# Reading the interface between a minibinder and YoeB

Target, endoribonuclease YoeB from Oribacterium sinus: MYELKFTKQASKDYKKALQSNLKDIFEKILDELEQNPYQPPTEKLLGYPIPTFSKRVNIKHRIVYNVDNENNVVKILSMWSHYETI

Starting design, a 93-residue minibinder: HNKGEANENGEEPSPEQKRQAVRDALRMLLPKARRNGLSEEWIRRIQAKQRSDPSYEEVMRFLDEIGAAGVSKAMQNSLGLLVPMLRLMFEDQ

Modelled complex:
């Protein structure tokens, strides 16, 4: 089990998500991240100093997060970002 | 309609979205409580809380009571998700 922490940007994104028709999808993914942030599908993002991943929410939105395995923390960096990668 | 009501992209949630956030918090709490091994007494209390249609303040107190009951780390982490979720919907930042 992992503790989820939210950056300022991710908290603003989460407030938007909670007010949208996507809230159930976000809820499911956050629950999955709590249990296992490595659960497929997820995409590892290159160029970050610590392990950073992207989980797709839908065609337009992704959750970007990093994992601190020493402390069992998942830090949510953004939840509303529009990502161009497949 | 009054300006205090937020649309889906605004920062001010509508009264209905706030009520739904309270219901959602309790709906999310129940499976996490079961998975994290809370007693059947706690499970019955959560279900009773859901039926009472509680206020934001009542739910926040209830979540604090659970956290104070010496629950597992996993359950504390789950509360650490649910509490900020509710605060985002009810409290200005």
């Amino acid at each position: 089990m992992y503790e989820l922490k939210f950056t300022k940007q991710a908290s603003k994104d989460y407030k938007k998500a909670l007010q949208s028709n996507l809230k159930d999808i976000f809820e499911k993914i956050l629950d999955e991240l709590e249990q296992n942030p490595y659960q497929p599908p997820t995409e590892k993002l290159l160029g970050y100093p610590i392990p950073t991943f992207s989980k797709r929410v839908n065609i337009k939105h992704r959750i970007v997060y990093n994992v601190d395995n020493e402390n069992n923390v998942v830090k949510i960096l953004s939840m509303w970002s529009h990502y161009e990668t497949i | 309609h009054n300006k205090g009501e937020a649309n889906e992209n605004g920062e001010e949630p509508s009264p209905e979205q706030k009520r739904q956030a309270v219901r959602d918090a309790l709906r999310m709490l129940l499976p996490k409580a079961r998975r994290n091994g809370l007693s059947e007494e706690w499970i019955r209390r959560i279900q009773a809380k859901q039926r009472s249609d509680p206020s934001y303040e009542e739910v926040m107190r209830f979540l604090d009571e659970i956290g104070a009951a010496g629950v597992s780390k996993a359950m504390q982490n789950s509360l650490g998700l649910l509490v900020p979720m509710l605060r985002l919907m009810f409290e200005d930042q």

The site combines helical and strand residues near the target's N-terminus. Binder helix 1 faces a polar stretch that includes target K23, E27, D31 and E34, while binder helix 4 lies against target F6, Y14 and L18. Every structure and binding outcome here comes from computation rather than measurement.

Mutations always refer to the binder. Each mutant is built on the baseline, the best design so far, and its mutations carry forward only if it becomes the new baseline.

## The N-terminal loop and the two contact helices

Is E11->V + Q20->S + M85->I predicted to be a better, worse or equivalent binder? Binder E11 grazes target K15 and Q19, binder Q20 grazes target K23, and binder M85 rests against target Y14 and L18. The prediction is much worse, with no reliable placement on the target. Branched isoleucine may fit poorly where methionine lies, but the three mutations cannot be separated.

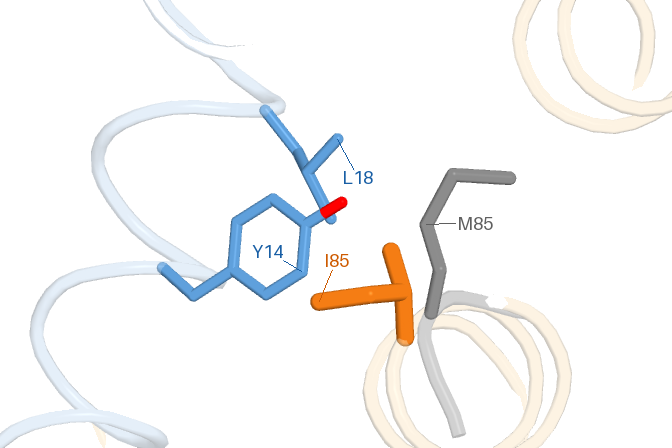
M85->I beside target Y14 and L18, overlaid on the baseline pose, with the old side chain gray, the new one orange and target residues blue. In every panel, a dashed line is a polar contact in that particular model; the description keeps to bonds found in a majority of the models.

Should E11->D + Q20->E + V83->K help, hurt or be neutral? Binder E11 and Q20 make the glancing contacts just described, and binder V83 has no consistent partner. It helps predicted binding and becomes the baseline. Binder E20 now lies against target K23 and forms a salt bridge with it, while binder D11 remains marginal and K83 has no steady contact. Binder L81 loses touch with target L4. The new charge pair is the likeliest explanation, though it is not tested alone.

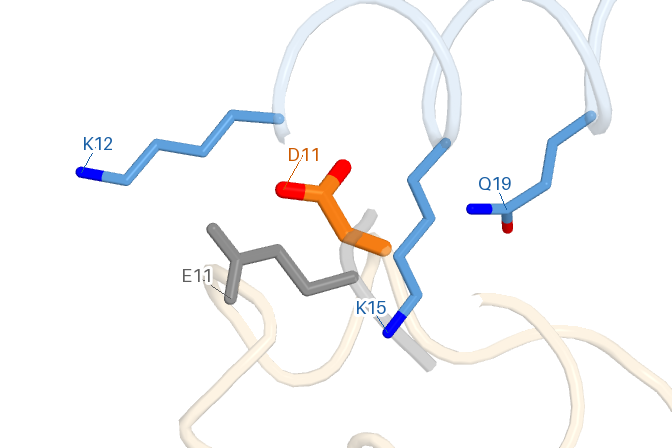
E11->D with target K12, K15 and Q19.

## The charged face of helix 1

Is the R27->K mutant expected to retain less affinity than the baseline? Binder R27 forms salt bridges with target D24 and E27, although it sits near the like charge of target K23. Yes, its predicted affinity is far lower. Lysine keeps the bridge to target D24 but loses target E27. Arginine's longer reach and broad guanidinium group probably let it span these acids in a way lysine cannot.

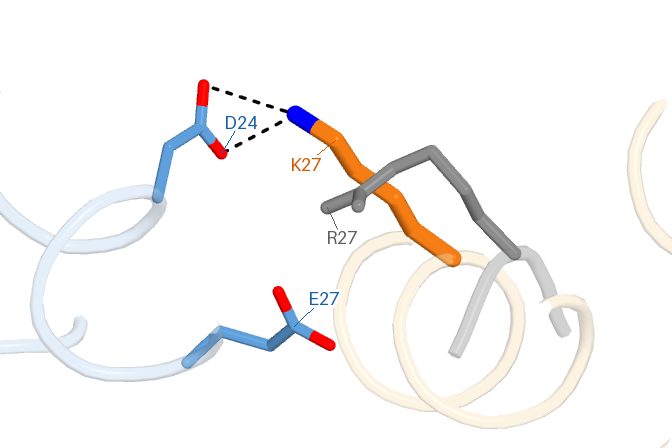
R27->K with target D24 and E27.

Would K32->F leave predicted binding unaffected? Binder K32 pairs with target D31 and E34. No, predicted binding drops sharply, and the complex cannot be modelled with confidence. Phenylalanine offers these carboxylates neither charge nor hydrogen bonds, which likely explains the loss.

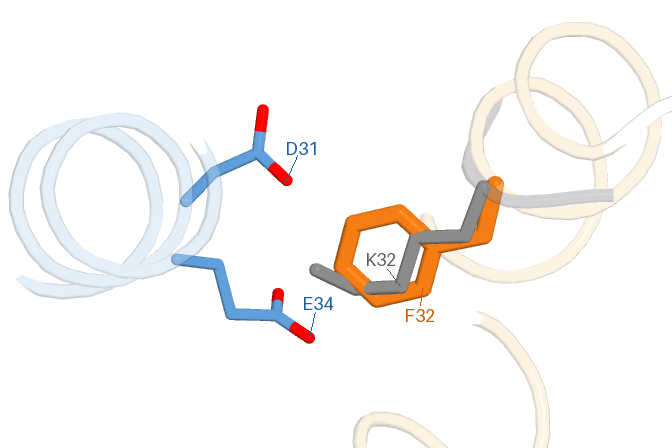
K32->F overlaid on the baseline pose, with target D31 and E34.

Does R35->S reduce predicted binding? Binder R35 forms a salt bridge with target D31 and leans on target Q35. Yes, it reduces it greatly, leaving no dependable binding pose. Serine is neutral and presumably too short to reach either partner.

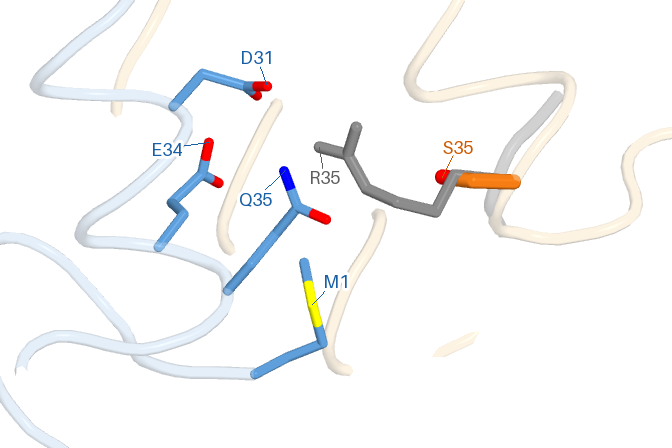
R35->S overlaid on the baseline pose, with target M1, D31, E34 and Q35.

## Helix 4 and the contacts around it

Does P13->A + R27->E + L88->I model as a better, worse or equivalent binder? Binder P13 sits against target K15 and Q19, and binder R27 bridges target D24 and E27. Binder L88 touches target S11 and Y14 and makes a backbone hydrogen bond with target K15. The mutant models as far worse, with no trustworthy pose. Placing a negative charge opposite the target's acids is an obvious suspect, although the other mutations may contribute.

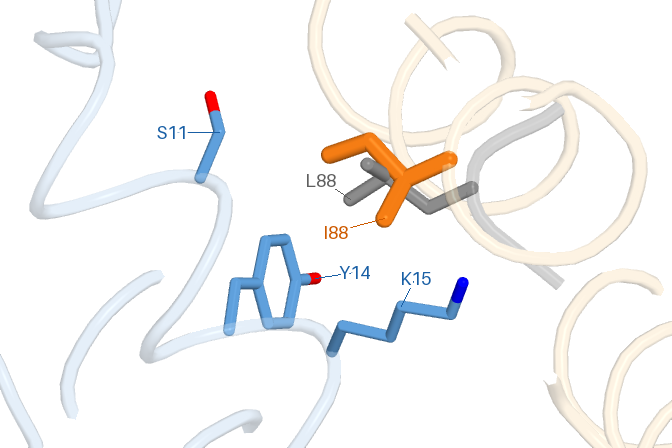
L88->I with target S11, Y14 and K15.

Is M85->L likely to help, hurt or be neutral? Binder M85 lies against target Y14 and L18. It hurts predicted binding badly, and no convincing complex emerges. Leucine is hydrophobic too, so shape is the probable cause: a flexible, unbranched methionine may settle where a branched side chain cannot. That reading also fits the earlier mutant carrying isoleucine here.

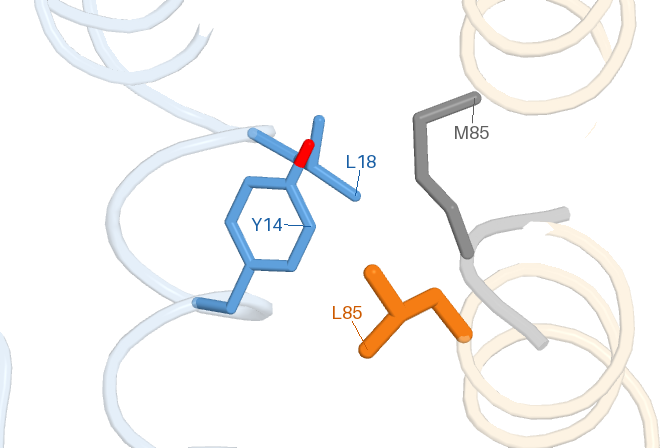
M85->L with target Y14 and L18.

Does N7->E + E20->G + M89->Q retain less predicted affinity than the baseline? Binder N7 has no regular partner, binder E20 pairs with target K23, and binder M89 covers target L18 and Q19. Yes, far less is predicted, and the binder's position becomes uncertain. Glycine removes the charge pair and may loosen helix 1, while glutamine puts a polar group against the target's leucine. Either could be responsible.

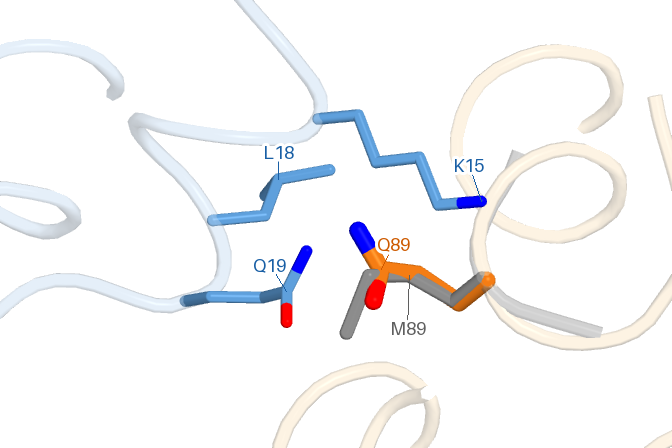
M89->Q overlaid on the baseline pose, with target K15, L18 and Q19.

Is it true that D11->E + A74->R + L88->D would leave modelled binding unchanged? Binder D11 brushes target K15 and Q19, binder A74 touches target M1, and binder L88 lies on target S11 and Y14. No, modelled binding falls steeply, without a reliable pose. Aspartate is a poor chemical match for the face of a tyrosine ring, and arginine may crowd the space alanine occupies. Their separate effects are unknown.

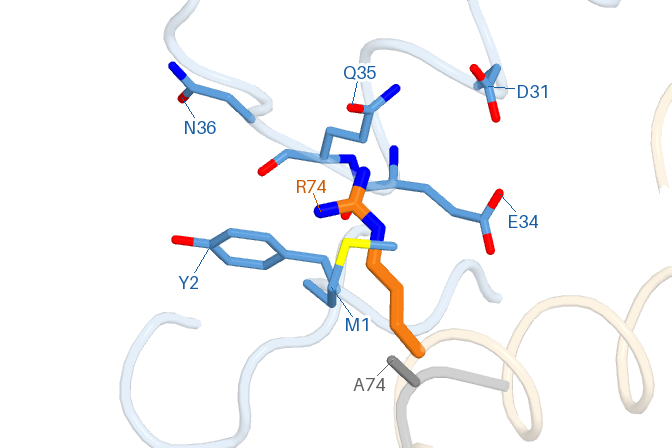
A74->R overlaid on the baseline pose, with target M1, Y2, D31, E34, Q35 and N36.

Is L81->V + M85->S + D92->E expected to reduce binding? Binder L81 contacts target F6, binder M85 contacts target Y14 and L18, and binder D92 only skims target K15. Yes, a large reduction is predicted, and no clear docking arrangement remains. Shortening both helix 4 side chains plausibly leaves the target's hydrophobic patch poorly covered.

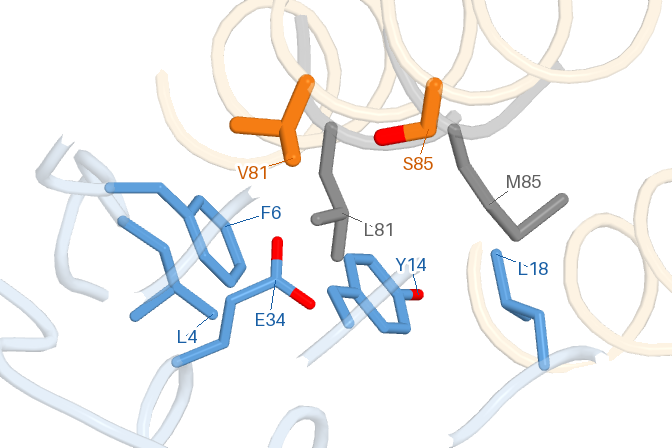
L81->V + M85->S overlaid on the baseline pose, with target L4, F6, Y14, L18 and E34.

## Around the target's acidic stretch

Would E12->D + K32->P + A74->L give a better, worse or equivalent predicted binder? Binder E12 grazes target Q19, binder K32 bridges target D31 and E34, and binder A74 meets target M1. The predicted binder is much worse and cannot be placed with confidence. Proline removes the positive charge, as phenylalanine did, and may also distort helix 1. This mutant therefore says little about the other two positions.

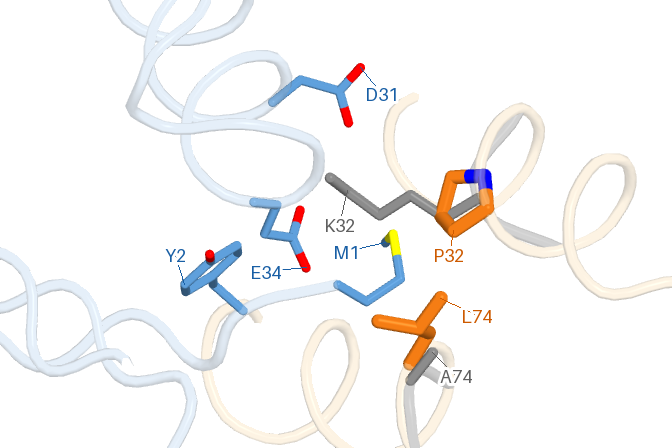
K32->P + A74->L overlaid on the baseline pose, with target M1, Y2, D31 and E34.

Does P31->R help, hurt or make no difference in the prediction? Binder P31 lies in helix 1 without a steady target contact. It helps predicted binding, and the mutant becomes the baseline. Binder R31 forms a salt bridge with target E27, and binder R35 gains one with target E34, although binder L88 loses its backbone hydrogen bond with target K15. This mutation stands alone, so the gain belongs to it. Added positive charge probably suits the acidic surface, and removing proline may also make the helix more regular.

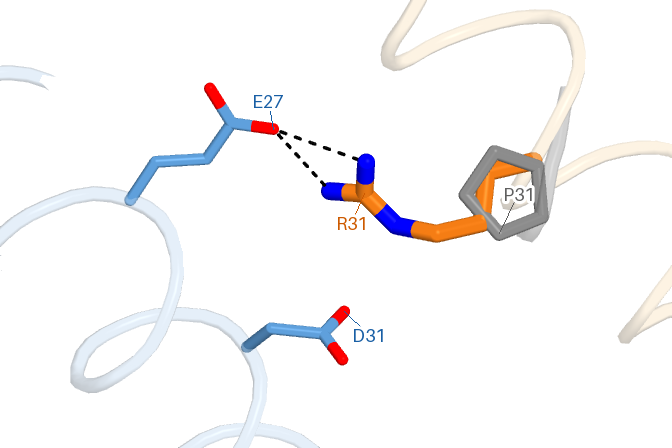
P31->R with target E27 and D31.

## Along the target's S11 to K23 stretch

Should E8->K + E20->D + L88->P retain less affinity than the baseline? Binder E8 is only in fleeting contact with target K16, binder E20 pairs with target K23, and binder L88 rests on target S11 and Y14. Yes, computed affinity is far lower, and the pose is unresolved. Proline could disrupt helix 4 as well as removing leucine's contact, and aspartate may fall short of the target's lysine.

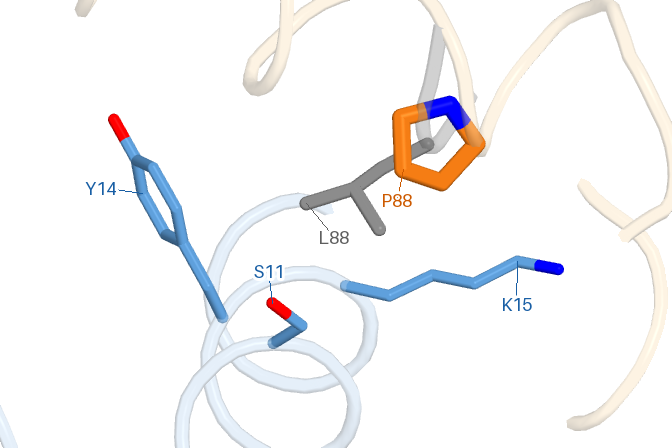
L88->P overlaid on the baseline pose, with target S11, Y14 and K15.

Would predicted binding be unaffected by Q17->R + R31->K + M89->Y? Binder Q17 lies against target Q19 and hydrogen-bonds to its backbone. Binder R31 pairs with target E27, and binder M89 touches target L18 and Q19. No, predicted binding drops a long way, with no credible pose. Each mutation alters an existing contact. Tyrosine may be too bulky or lysine too short, but the cause cannot be singled out.

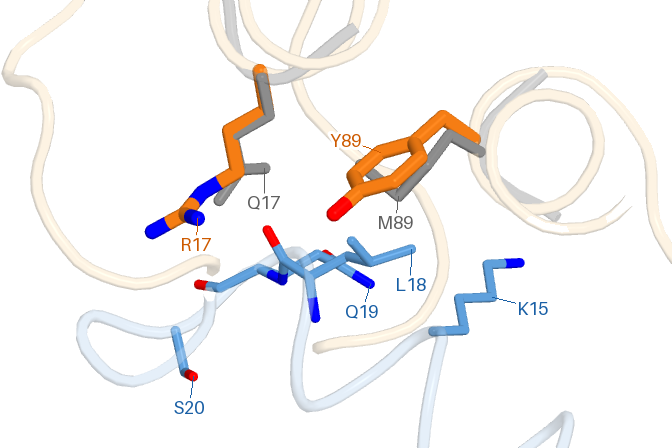
M89->Y + Q17->R overlaid on the baseline pose, with target K15, L18, Q19 and S20.

Does E8->P + R35->H + M85->I lower expected binding? Binder E8 skims target K16, binder R35 bridges target D31 and E34 while touching target Q35, and binder M85 sits on target Y14 and L18. Yes, expected binding is much lower, and the modelled complex is unreliable. Histidine is shorter than arginine and mostly neutral, and isoleucine again brings branching to binder position 85. Both are plausible causes, given the single mutants at these positions.

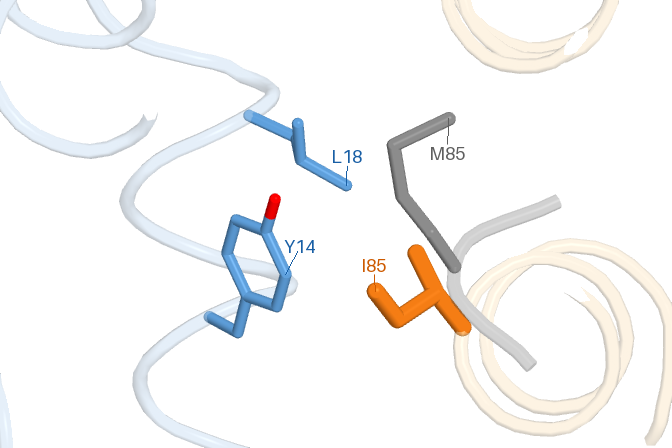
M85->I with target Y14 and L18.

## Target F6, Y14 and their neighbours

Is L81->R computed to be a better, worse or equivalent binder? Binder L81 rests against the ring of target F6. It is computed to be far worse. The pose shifts, with binder R81 forming salt bridges to target E27, D31 and E34 and lying against target L30 and E34. Meanwhile binder R27 and R31 lose target E27, and binder R35 loses target E34. The new arginine seems to abandon a hydrophobic contact and compete for acids that helix 1 already serves, so new salt bridges need not mean a net gain.

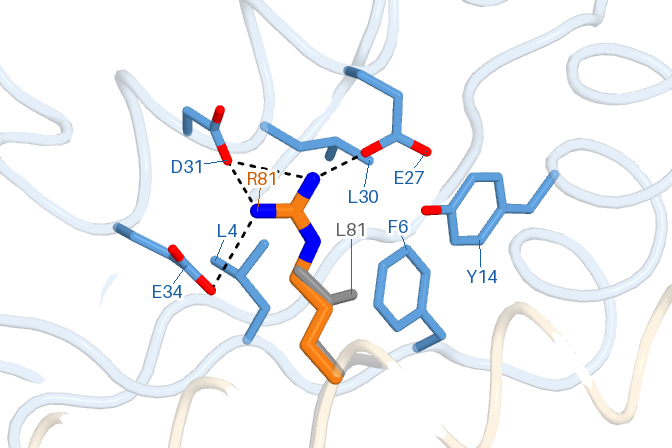
L81->R with target L4, F6, Y14, E27, L30, D31 and E34.

Would E12->K + L88->M + M89->Q help, hurt or be neutral for modelled binding? Binder E12 brushes target Q19, binder L88 contacts target S11 and Y14, and binder M89 contacts target L18 and Q19. It hurts modelled binding severely, and the binder finds no well-defined position. Glutamine at binder position 89 again accompanies a loss, consistent with a need for a nonpolar side chain there, but it never appears alone.

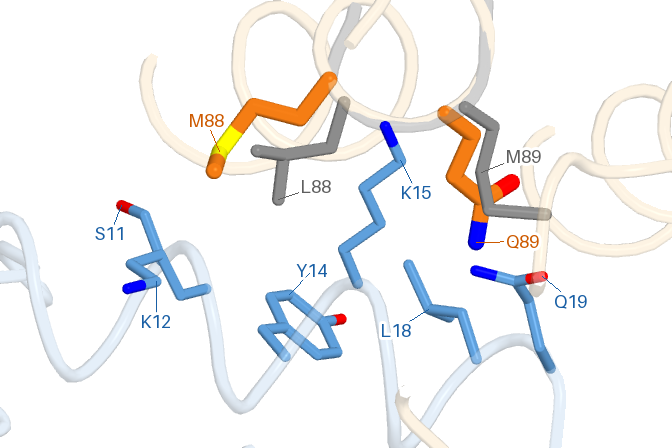
L88->M + M89->Q overlaid on the baseline pose, with target S11, K12, Y14, K15, L18 and Q19.

Is N9->D + D11->E + P84->L predicted to retain less affinity than the baseline? Binder N9 and P84 have no consistent partners, and binder D11 grazes target K15 and Q19. No, it is predicted to hold far more, and it becomes the baseline. Binder L84 now meets target F6, binder E11 makes a backbone hydrogen bond with target Q19, and binder D9 still has no steady contact. Binder R27 no longer sits close to target K23, while binder R35 gives up its bridge to target E34. Leucine plausibly extends the hydrophobic contact and relieves a proline's strain on helix 4, though no mutant isolates its effect.

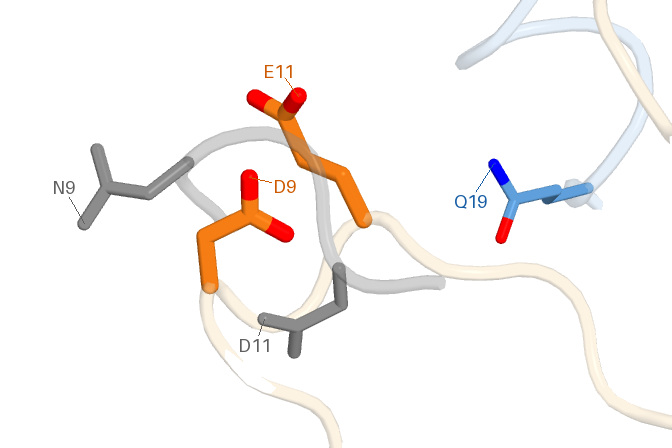
D11->E + N9->D with target Q19.

## The whole interface

This last baseline is the best design overall, with a confidently modelled interface and far better predicted binding than the start. It carries N9->D + Q20->E + P31->R + V83->K + P84->L, with binder position 11 back at its original glutamate.

Final design: HNKGEANEDGEEPSPEQKREAVRDALRMLLRKARRNGLSEEWIRRIQAKQRSDPSYEEVMRFLDEIGAAGVSKAMQNSLGLLKLMLRLMFEDQ

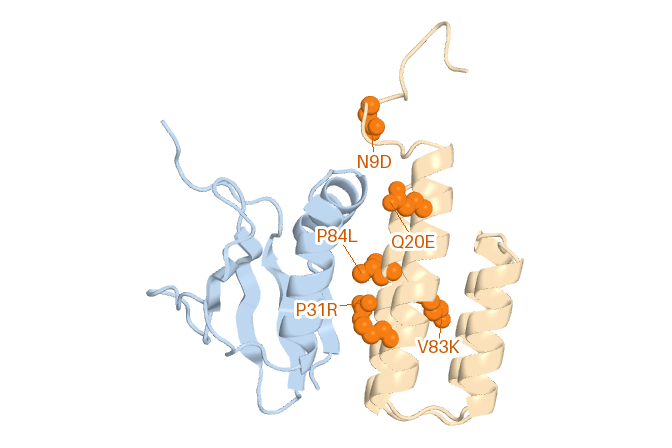
The final complex, with the target pale blue, the binder pale orange and side chains that differ from the start as orange spheres.

The predictions favor a binder that matches the target's charges with helix 1 and covers its hydrophobic patch with helix 4. On helix 1, they favor arginine at positions 27 and 31 for target E27, lysine at 32 for target D31 and E34, and arginine at 35 for target D31. Binder E20 and D24 supply the opposite charge for target K23, while binder Q17 hydrogen-bonds to the backbone of target Q19.

On helix 4, they favor leucines at 81 and 84 against target F6, and flexible methionine at 85 against target Y14 and L18. Binder L88 and M89 continue that surface toward target S11 and Q19, although the support for L84, L88 and M89 comes only from combined mutations.

The predictions argue against removing helix 1's positive charges, placing arginine at binder position 81, or keeping prolines at binder positions 31 and, less certainly, 84. Even conservative swaps such as R27->K and M85->L are strongly disfavored, suggesting that this target needs the right reach and shape as well as the right charge or hydrophobicity.